Client: A tryptophan shares this site with a cluster of glutamates and a glycine-rich loop. The target is a NUDIX hydrolase from Deinococcus, and the binder is a nanobody, numbered sequentially along its chain.

Target: MKPMRNIVLGIVEHHGKILVYQSTSPDTGVSFCRPLGGGIEHGEYADQALKREFLEELGTEIEVLENLGVIEEVFLWNGELAHQVFFLYRIRLLDPQFYSDNHFPVLDDSITALWKPLKDFHRGERLVPTGLLERISACGEAEPVLSPDQS

Starting binder: QVQLVESGGGLVQAGDSLRLACAASGITSSIRKMGWFRQAPGKEREYIARISWKGGRAYYADSVKGRYTISRDNAKNTAYLQMNSLKPEDTANYYCAASFDPMAKYLPGDYDYWGQGTQVTVSS

The predicted pose of the binder on its target:
């Protein structure tokens, strides 16, 4: 039985794209994307954890722009029930070099971060946690016409 | 499912070295991270080291940096922990852990599978 996890995610938007990594569900084999972030340590506020995570993963300072609230998700991961609480923040990266390349490895080289057009998720590509795409749109815009192609 | 089996623990004297091994079996193609933790009696489980399974980059807790080396052999689905200059305070049960989450780091909750543990005892 996996314990509940508190996770913080940083939503970085740039020219109709969002910074994510891509992975695959071990249960379904389906690919998905998720923003960067990580686990909140005991005694740490979520925005503190987010600043720490981006220093650890990218080596950059960040600015928190907006609190996008919380998404709770219960799902199967690796055949076990996972229960996660996602604290969501819109942020910007203070090191401008990350806005130059369309993809780059994180510091521990475990994944490739990439700028993914938001339109890909509107067309059916999977963005997790479920409900995140709507949360990004609702806080910035009230309209269903989200991002036109900016390529 | 993944099963993890640790080996290499034992009783040694201060200043000695030990090499722990963690053999993974089962659905190992989905492993993204391997890590080592330890737990002394009456204490919480302590992060020691982790290694990215594809890239092989290693990270260490400050308490063991410079003395411990984590490595992997993808062909054998095995992670190793080389422990040098052992001290009595290194005495603990050592646990291998694996995660399917490539973003796993140093929280025990980041890891999906755990071995049974192997005891390391360092006498003065």
């Amino acid at each position: 039985m996996k314990p509940m996890r508190n996770i913080v995610l940083g939503i970085v938007e740039h020219h109709g794209k969002i910074l994510v990594y891509q992975s695959t569900s071990p249960d379904t084999g389906v690919s998905f994307c998720r923003p960067l972030g990580g686990g909140i340590e005991h005694g740490e506020y979520a925005d503190q954890a987010l600043k720490r995570e981006f220093l650890e993963e990218l080596g950059t300072e960040i600015e928190v722009l907006e609190n996008l609230g919380v998404i709770e998700e219960v799902f199967l991961w690796n055949g076990e029930l996972a229960h996660q609480v996602f604290f969501l923040y819109r942020i910007r990266l203070l090191d401008p070099q990350f806005y130059s390349d369309n993809h780059f490895p994180v510091l521990d080289d475990s994944i490739t971060a990439l700028w993914k057009p938001l339109k890909d998720f509107h067309r059916g590509e999977r963005l997790v946690p479920t409900g995140l795409l709507e949360r990004i749109s609702a806080c910035g815009e009230a309209e269903p016409v989200l991002s036109p192609d900016q390529s | 499912q993944v099963q993890l089996v640790e080996s290499g623990g034992g009783l040694v004297q201060a200043g000695d070295s030990l090499r722990l091994a963690c053999a993974a079996s089962g659905i190992t193609s989905s492993i993204r991270k391997m890590g080592w933790f330890r737990q002394a009696p009456g204490k919480e489980r302590e992060y020691i080291a982790r290694i990215s399974w594809k890239g092989g980059r290693a990270y260490y807790a400050d308490s063991v940096k410079g003395r411990y080396t984590i490595s992997r052999d993808n062909a054998k689905n095995t992670a190793y922990l080389q422990m040098n200059s052992l001290k009595p305070e290194d005495t603990a049960n050592y646990y291998c852990a694996a995660s399917f989450d490539p973003m796993a780091k140093y929280l025990p909750g980041d890891y999906d599978y755990w071995g049974q543990g192997t005891q390391v005892t360092v006498s003065s």

How do they meet?

Consultant: Every structure and binding effect here comes from computation rather than measurement. The binder's CDR3 loop makes most of the contacts: its Phe100 rests on target Trp77, its Lys105 and Tyr106 face the glutamates, and its Asp110 and Asp112 pair with target Arg5 and Lys2. CDR1 and CDR2 meet the loop around target Asp108. Each trial starts from the best design so far and is compared with it.

Client: What does M103L do in CDR3?

Consultant: It is expected to hurt, with some doubt. Binder Met103 nestles against target Tyr21, Glu57 and Ile111, whereas the leucine variant cannot be placed reliably. A branched side chain may fit poorly where flexible methionine can bend. The starting design stays.

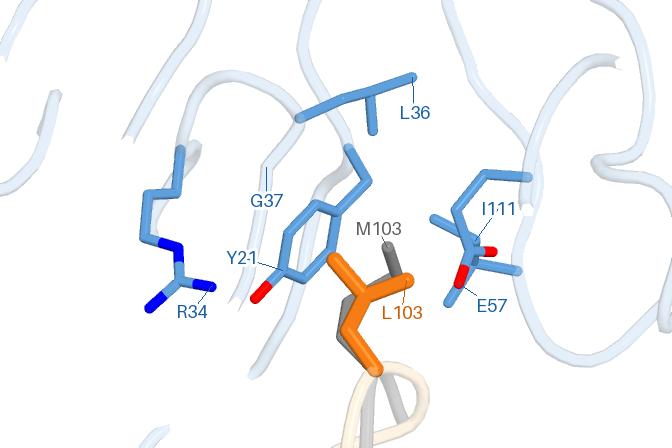
M103L near target Tyr21, Glu57 and Ile111, with the old side chain gray, the new one orange and target residues blue. Dashes in these pictures mark polar contacts in a single prediction; the discussion ignores those that don't recur across predictions.

Client: And R32Y, G55T and P108V, one in each CDR?

Consultant: That variant is predicted to bind more tightly and becomes the best design so far. Binder Arg32 has no lasting partner, but Tyr32 hydrogen-bonds to target Ser23. Binder position 55 still grazes target Asp109, and binder position 108 still makes no stable contact. Among other shifts, binder Arg57 and Asp101 gain salt bridges to target Asp109 and Arg34, respectively. The mutations carry forward together, and none can take sole credit.

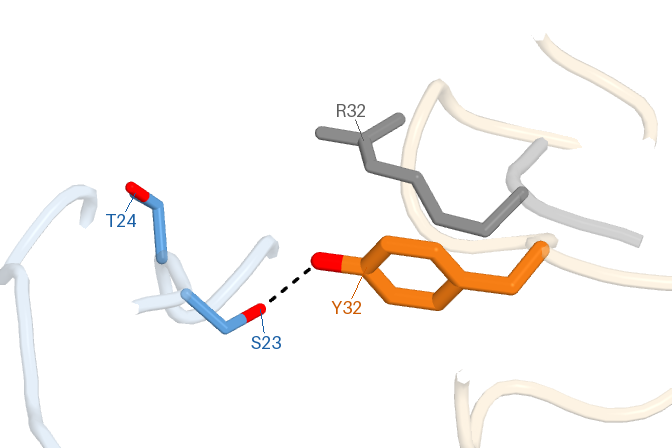
R32Y beside target Ser23 and Thr24.

Client: What about D101P with D112E in CDR3?

Consultant: A large predicted loss. Binder Asp101 pairs with target Arg5 and Arg34, and binder Asp112 lies against target Lys2; after the mutations, no dependable arrangement emerges. Proline removes a charge and constrains the backbone, which may matter more than lengthening an acid, but the effects aren't separated.

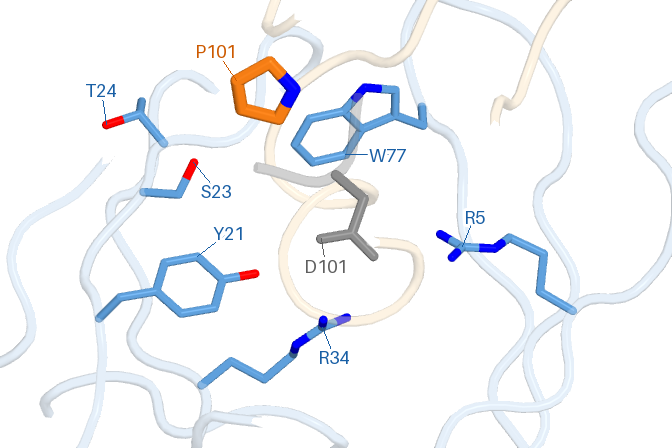
D101P overlaid on the earlier pose, near target Arg5 and Arg34.

Client: How do K105H and L107R fare, further along that loop?

Consultant: They are expected to hurt badly. Binder Lys105 forms salt bridges with Glu53, Glu56 and Glu57 on a target helix, while binder Leu107 covers target Gly39 and Glu41. The variant's placement is uncertain. Histidine is shorter than lysine and mostly neutral, so it probably serves that acidic cluster poorly, though the arginine could contribute too.

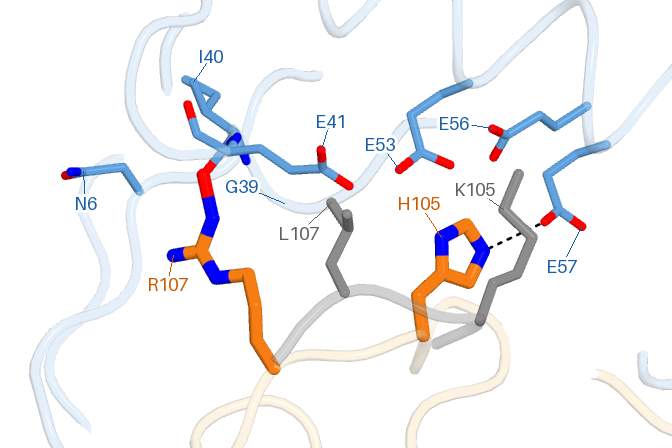
K105H and L107R with target Gly39, Glu41, Glu53, Glu56 and Glu57.

Client: What happens with K33R in CDR1 and F100V in CDR3?

Consultant: The design is predicted to bind more weakly. Binder Arg33 keeps lysine's salt bridge to target Asp108 and adds a hydrogen bond to target Ser110. Binder Val100 still touches target Trp77, but presumably offers that broad ring less surface than phenylalanine does. Binder Met103 also changes neighbors, so the cause remains open.

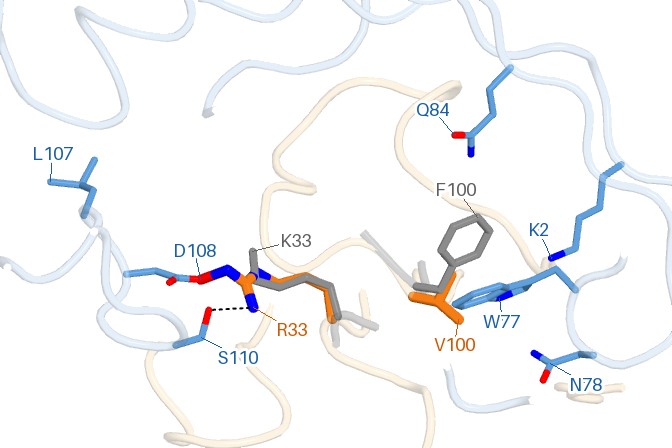
F100V and K33R near target Trp77, Asp108 and Ser110.

Client: And F100V combined with K33Y and L107S?

Consultant: That is predicted to be very harmful, and it leaves no trustworthy pose. Tyrosine removes the charge that binder Lys33 offers target Asp108. Valine and serine shrink the side chains that cover target Trp77 and target Gly39 and Glu41. Any of these could contribute.

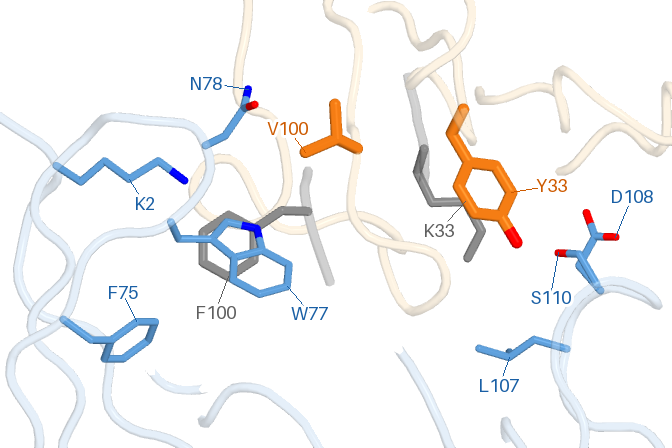
F100V and K33Y near target Trp77 and Asp108.

Client: What does K105H do alone?

Consultant: It brings a large predicted loss. Where lysine pairs with target Glu53, Glu56 and Glu57, histidine yields no convincing complex. This mutation is therefore damaging by itself, probably because the cluster needs a positive charge on a long side chain. It leaves the effect of L107R unknown.

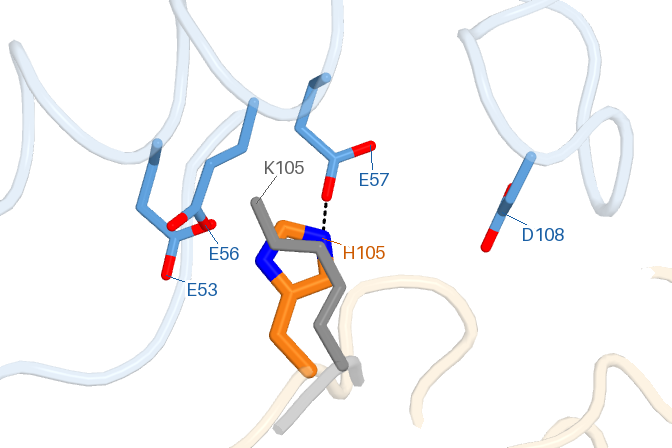
K105H among target Glu53, Glu56, Glu57 and Asp108.

Client: How about Y59S in CDR2, with D101N and D110G in CDR3?

Consultant: Together they are expected to hurt greatly. Binder Tyr59 leans on target Asp108, both binder aspartates pair with target Arg5, and binder Asp101 also reaches target Arg34. The variant has no clear docking position, plausibly because it gives up an aromatic surface and the charges facing that basic patch at once.

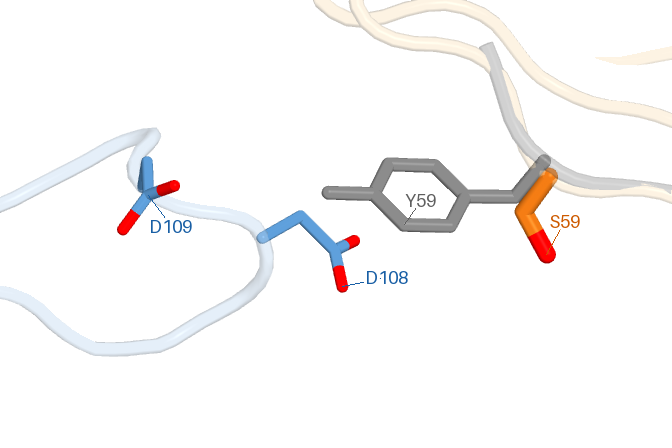
Y59S overlaid on the earlier pose, beside target Asp108 and Asp109.

Client: What about Y106R in CDR3?

Consultant: A large predicted gain, making this the best design so far. Binder Tyr106 touches and hydrogen-bonds to target Glu56; arginine instead forms salt bridges with target Glu41 and Glu56. Its long reach and spread-out positive charge seem to suit these acids well enough to outweigh repulsion from nearby target Arg52. Some contacts shift elsewhere, but this is the only mutation, so it earns the credit.

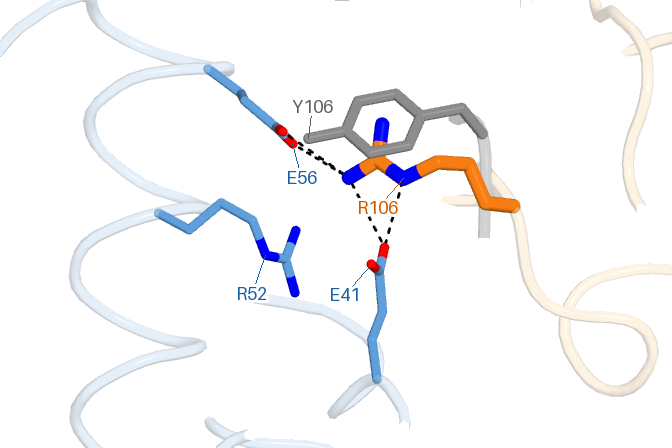
Y106R with target Glu41, Arg52 and Glu56.

Client: And D101Q, K105H and L107F on that background?

Consultant: The variant is predicted to bind far more weakly. Beforehand, binder Asp101 pairs with target Arg5, binder Lys105 with the target's helix glutamates and Asp108, and binder Leu107 rests on target Gly39 and Glu41. Afterward, the pose is too uncertain to read. The result fits the earlier harm from K105H, and binder Arg106 does not rescue the combination.

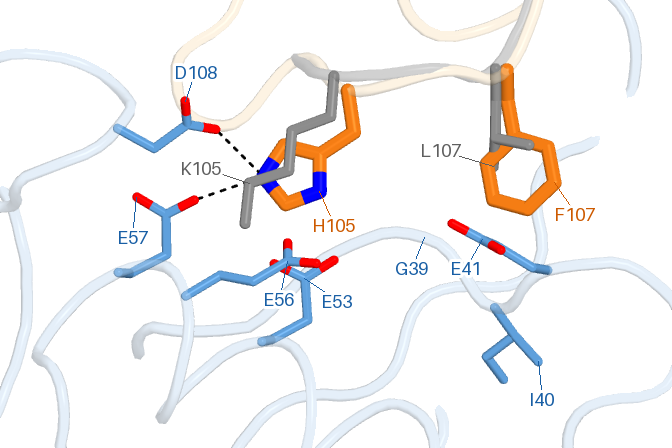
K105H and L107F near target Gly39, Glu41, Glu53, Glu56 and Glu57.

Client: What does D101R do?

Consultant: It is predicted to be harmful. The aspartate's salt bridge to target Arg5 gives way to a positive charge close to target Lys2 and Arg5. The new arginine does lie against target Arg5 and Trp77 and hydrogen-bond to target Gln84, but those contacts apparently cannot repay the charge reversal.

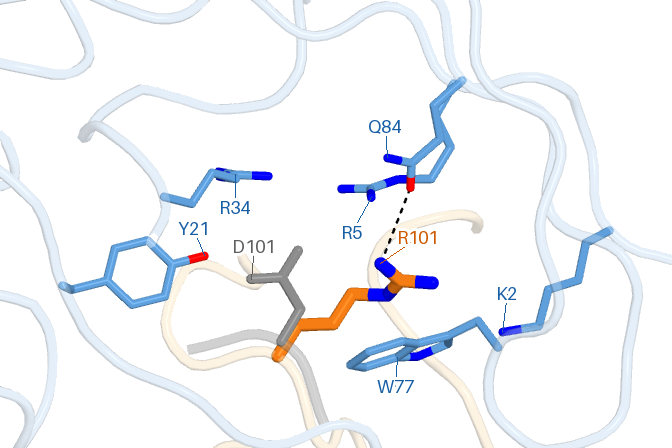
D101R among target Lys2, Arg5, Trp77 and Gln84.

Client: How do R57M in CDR2 and G109E and D110E in CDR3 turn out?

Consultant: They are predicted to be harmless but no better, and aren't kept. Methionine loses binder Arg57's hydrogen bond to the backbone of target Leu107. Binder Glu109 rests against target Pro3 and Arg5, replacing glycine's backbone hydrogen bond, while binder Glu110 only brushes target Arg5 where aspartate forms a salt bridge. Either those polar contacts are dispensable or the changes offset each other.

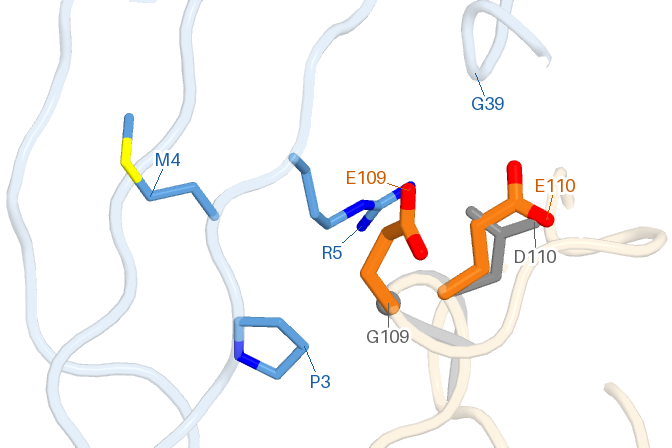
G109E and D110E beside target Pro3, Arg5 and Gly39.

Client: What about S52A and R57V, both in CDR2?

Consultant: They are expected to help, and the pair joins the best design so far. Binder Ser52 only skims target Asp109 and Ser110, and binder Arg57 bonds to the target backbone; alanine and valine both settle against target Asp108. Compact nonpolar groups may fit this loop more snugly, though neither mutation is isolated. Elsewhere, binder Tyr32 regains its bond to target Ser23, while binder Lys105 loses its salt bridge to target Glu56.

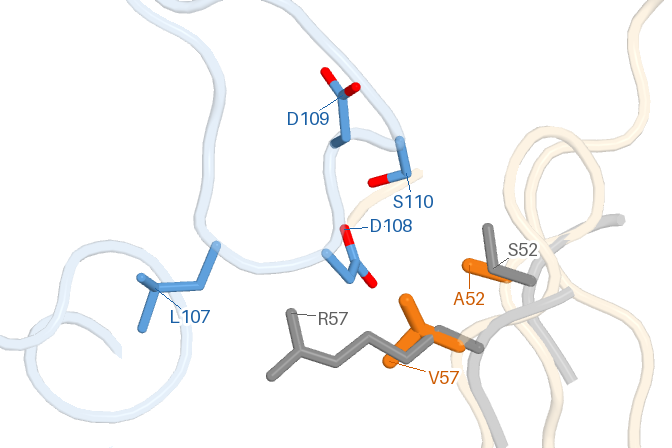
R57V and S52A along target Leu107, Asp108, Asp109 and Ser110.

Client: And K105I?

Consultant: That is expected to hurt severely. Binder Lys105 now lies along target Glu53 and Glu56 and pairs with Glu53 and Glu57; with isoleucine, no credible pose appears. As with histidine, the likely problem is lost charge and reach, here with a greasy group facing acids.

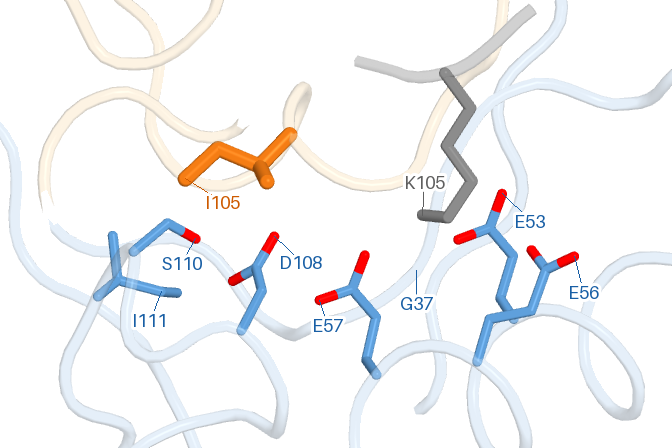
K105I overlaid on the earlier pose, near target Glu53, Glu56 and Glu57.

Client: What comes of M103T?

Consultant: Another large predicted loss. Binder Met103 fits against target Gly37, Glu57 and Ile111, but threonine finds no stable partner. The binder shifts, its Phe100 leaving target Trp77 and its Lys105 losing packing against target Glu53 and Glu56. Together with the leucine result, this suggests that methionine's long, unbranched chain helps seat CDR3.

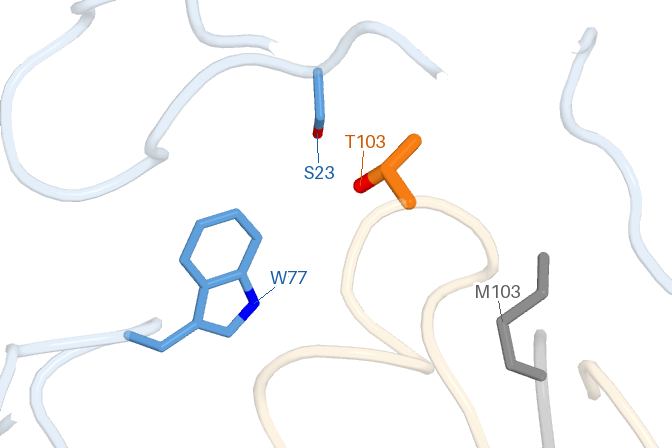
M103T with the old binder overlaid on the new pose, showing target Ser23 and Trp77.

Client: What about V108P, restoring the original CDR3 residue?

Consultant: It is predicted to be neutral, so valine stays. Either residue only grazes target Pro3, although with proline binder Met103 gains a contact with target Leu36. This hints that P108V contributes little to the earlier combined gain, though the background differs now.

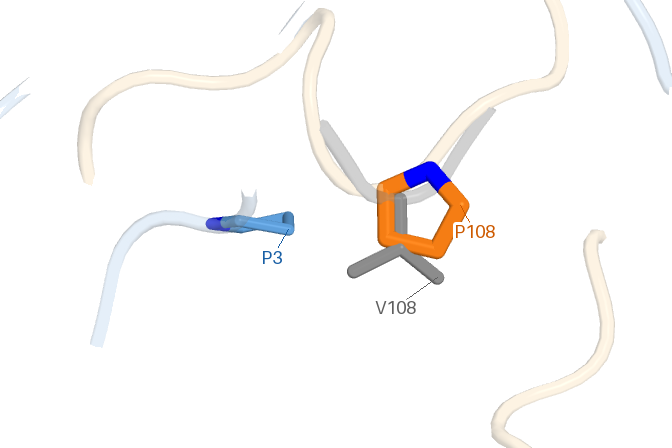
V108P beside target Pro3.

Client: Which design is best overall?

Consultant: The one carrying R32Y, S52A, G55T, R57V, Y106R and P108V. It is predicted to bind much more tightly than the start, and its interface is modelled with confidence.

Final binder: QVQLVESGGGLVQAGDSLRLACAASGITSSIYKMGWFRQAPGKEREYIARIAWKTGVAYYADSVKGRYTISRDNAKNTAYLQMNSLKPEDTANYYCAASFDPMAKRLVGDYDYWGQGTQVTVSS

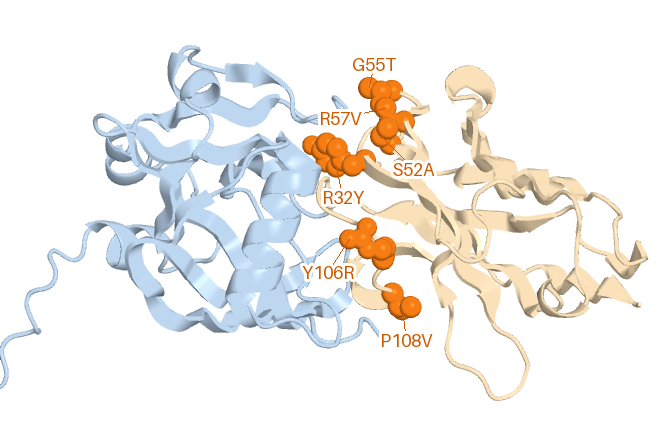
The final complex, with the target pale blue, the binder pale orange and side chains that differ from the start as orange spheres.

Client: So what does this target want from a binder?

Consultant: The predictions favor a CDR3 that matches the site's charges. Long, positive side chains, binder Lys105 and Arg106, suit the glutamate cluster, while an acid at binder position 101 suits target Arg5 and Arg34. For packing, they favor flexible methionine at binder position 103. Binder Phe100 on target Trp77 and binder Leu107 on target Gly39 and Glu41 look worth keeping, though that evidence comes only from combined mutations.

With the same caveat, they favor binder Tyr32 near target Ser23, and compact Ala52, Thr55 and Val57 along the target's Asp108 loop, with binder Lys33 and Tyr59 retained. Binder positions 108 to 110 appear more tolerant. The changes to avoid are a neutral residue at binder position 105, a positive one at 101, and a shorter, branched one at 103.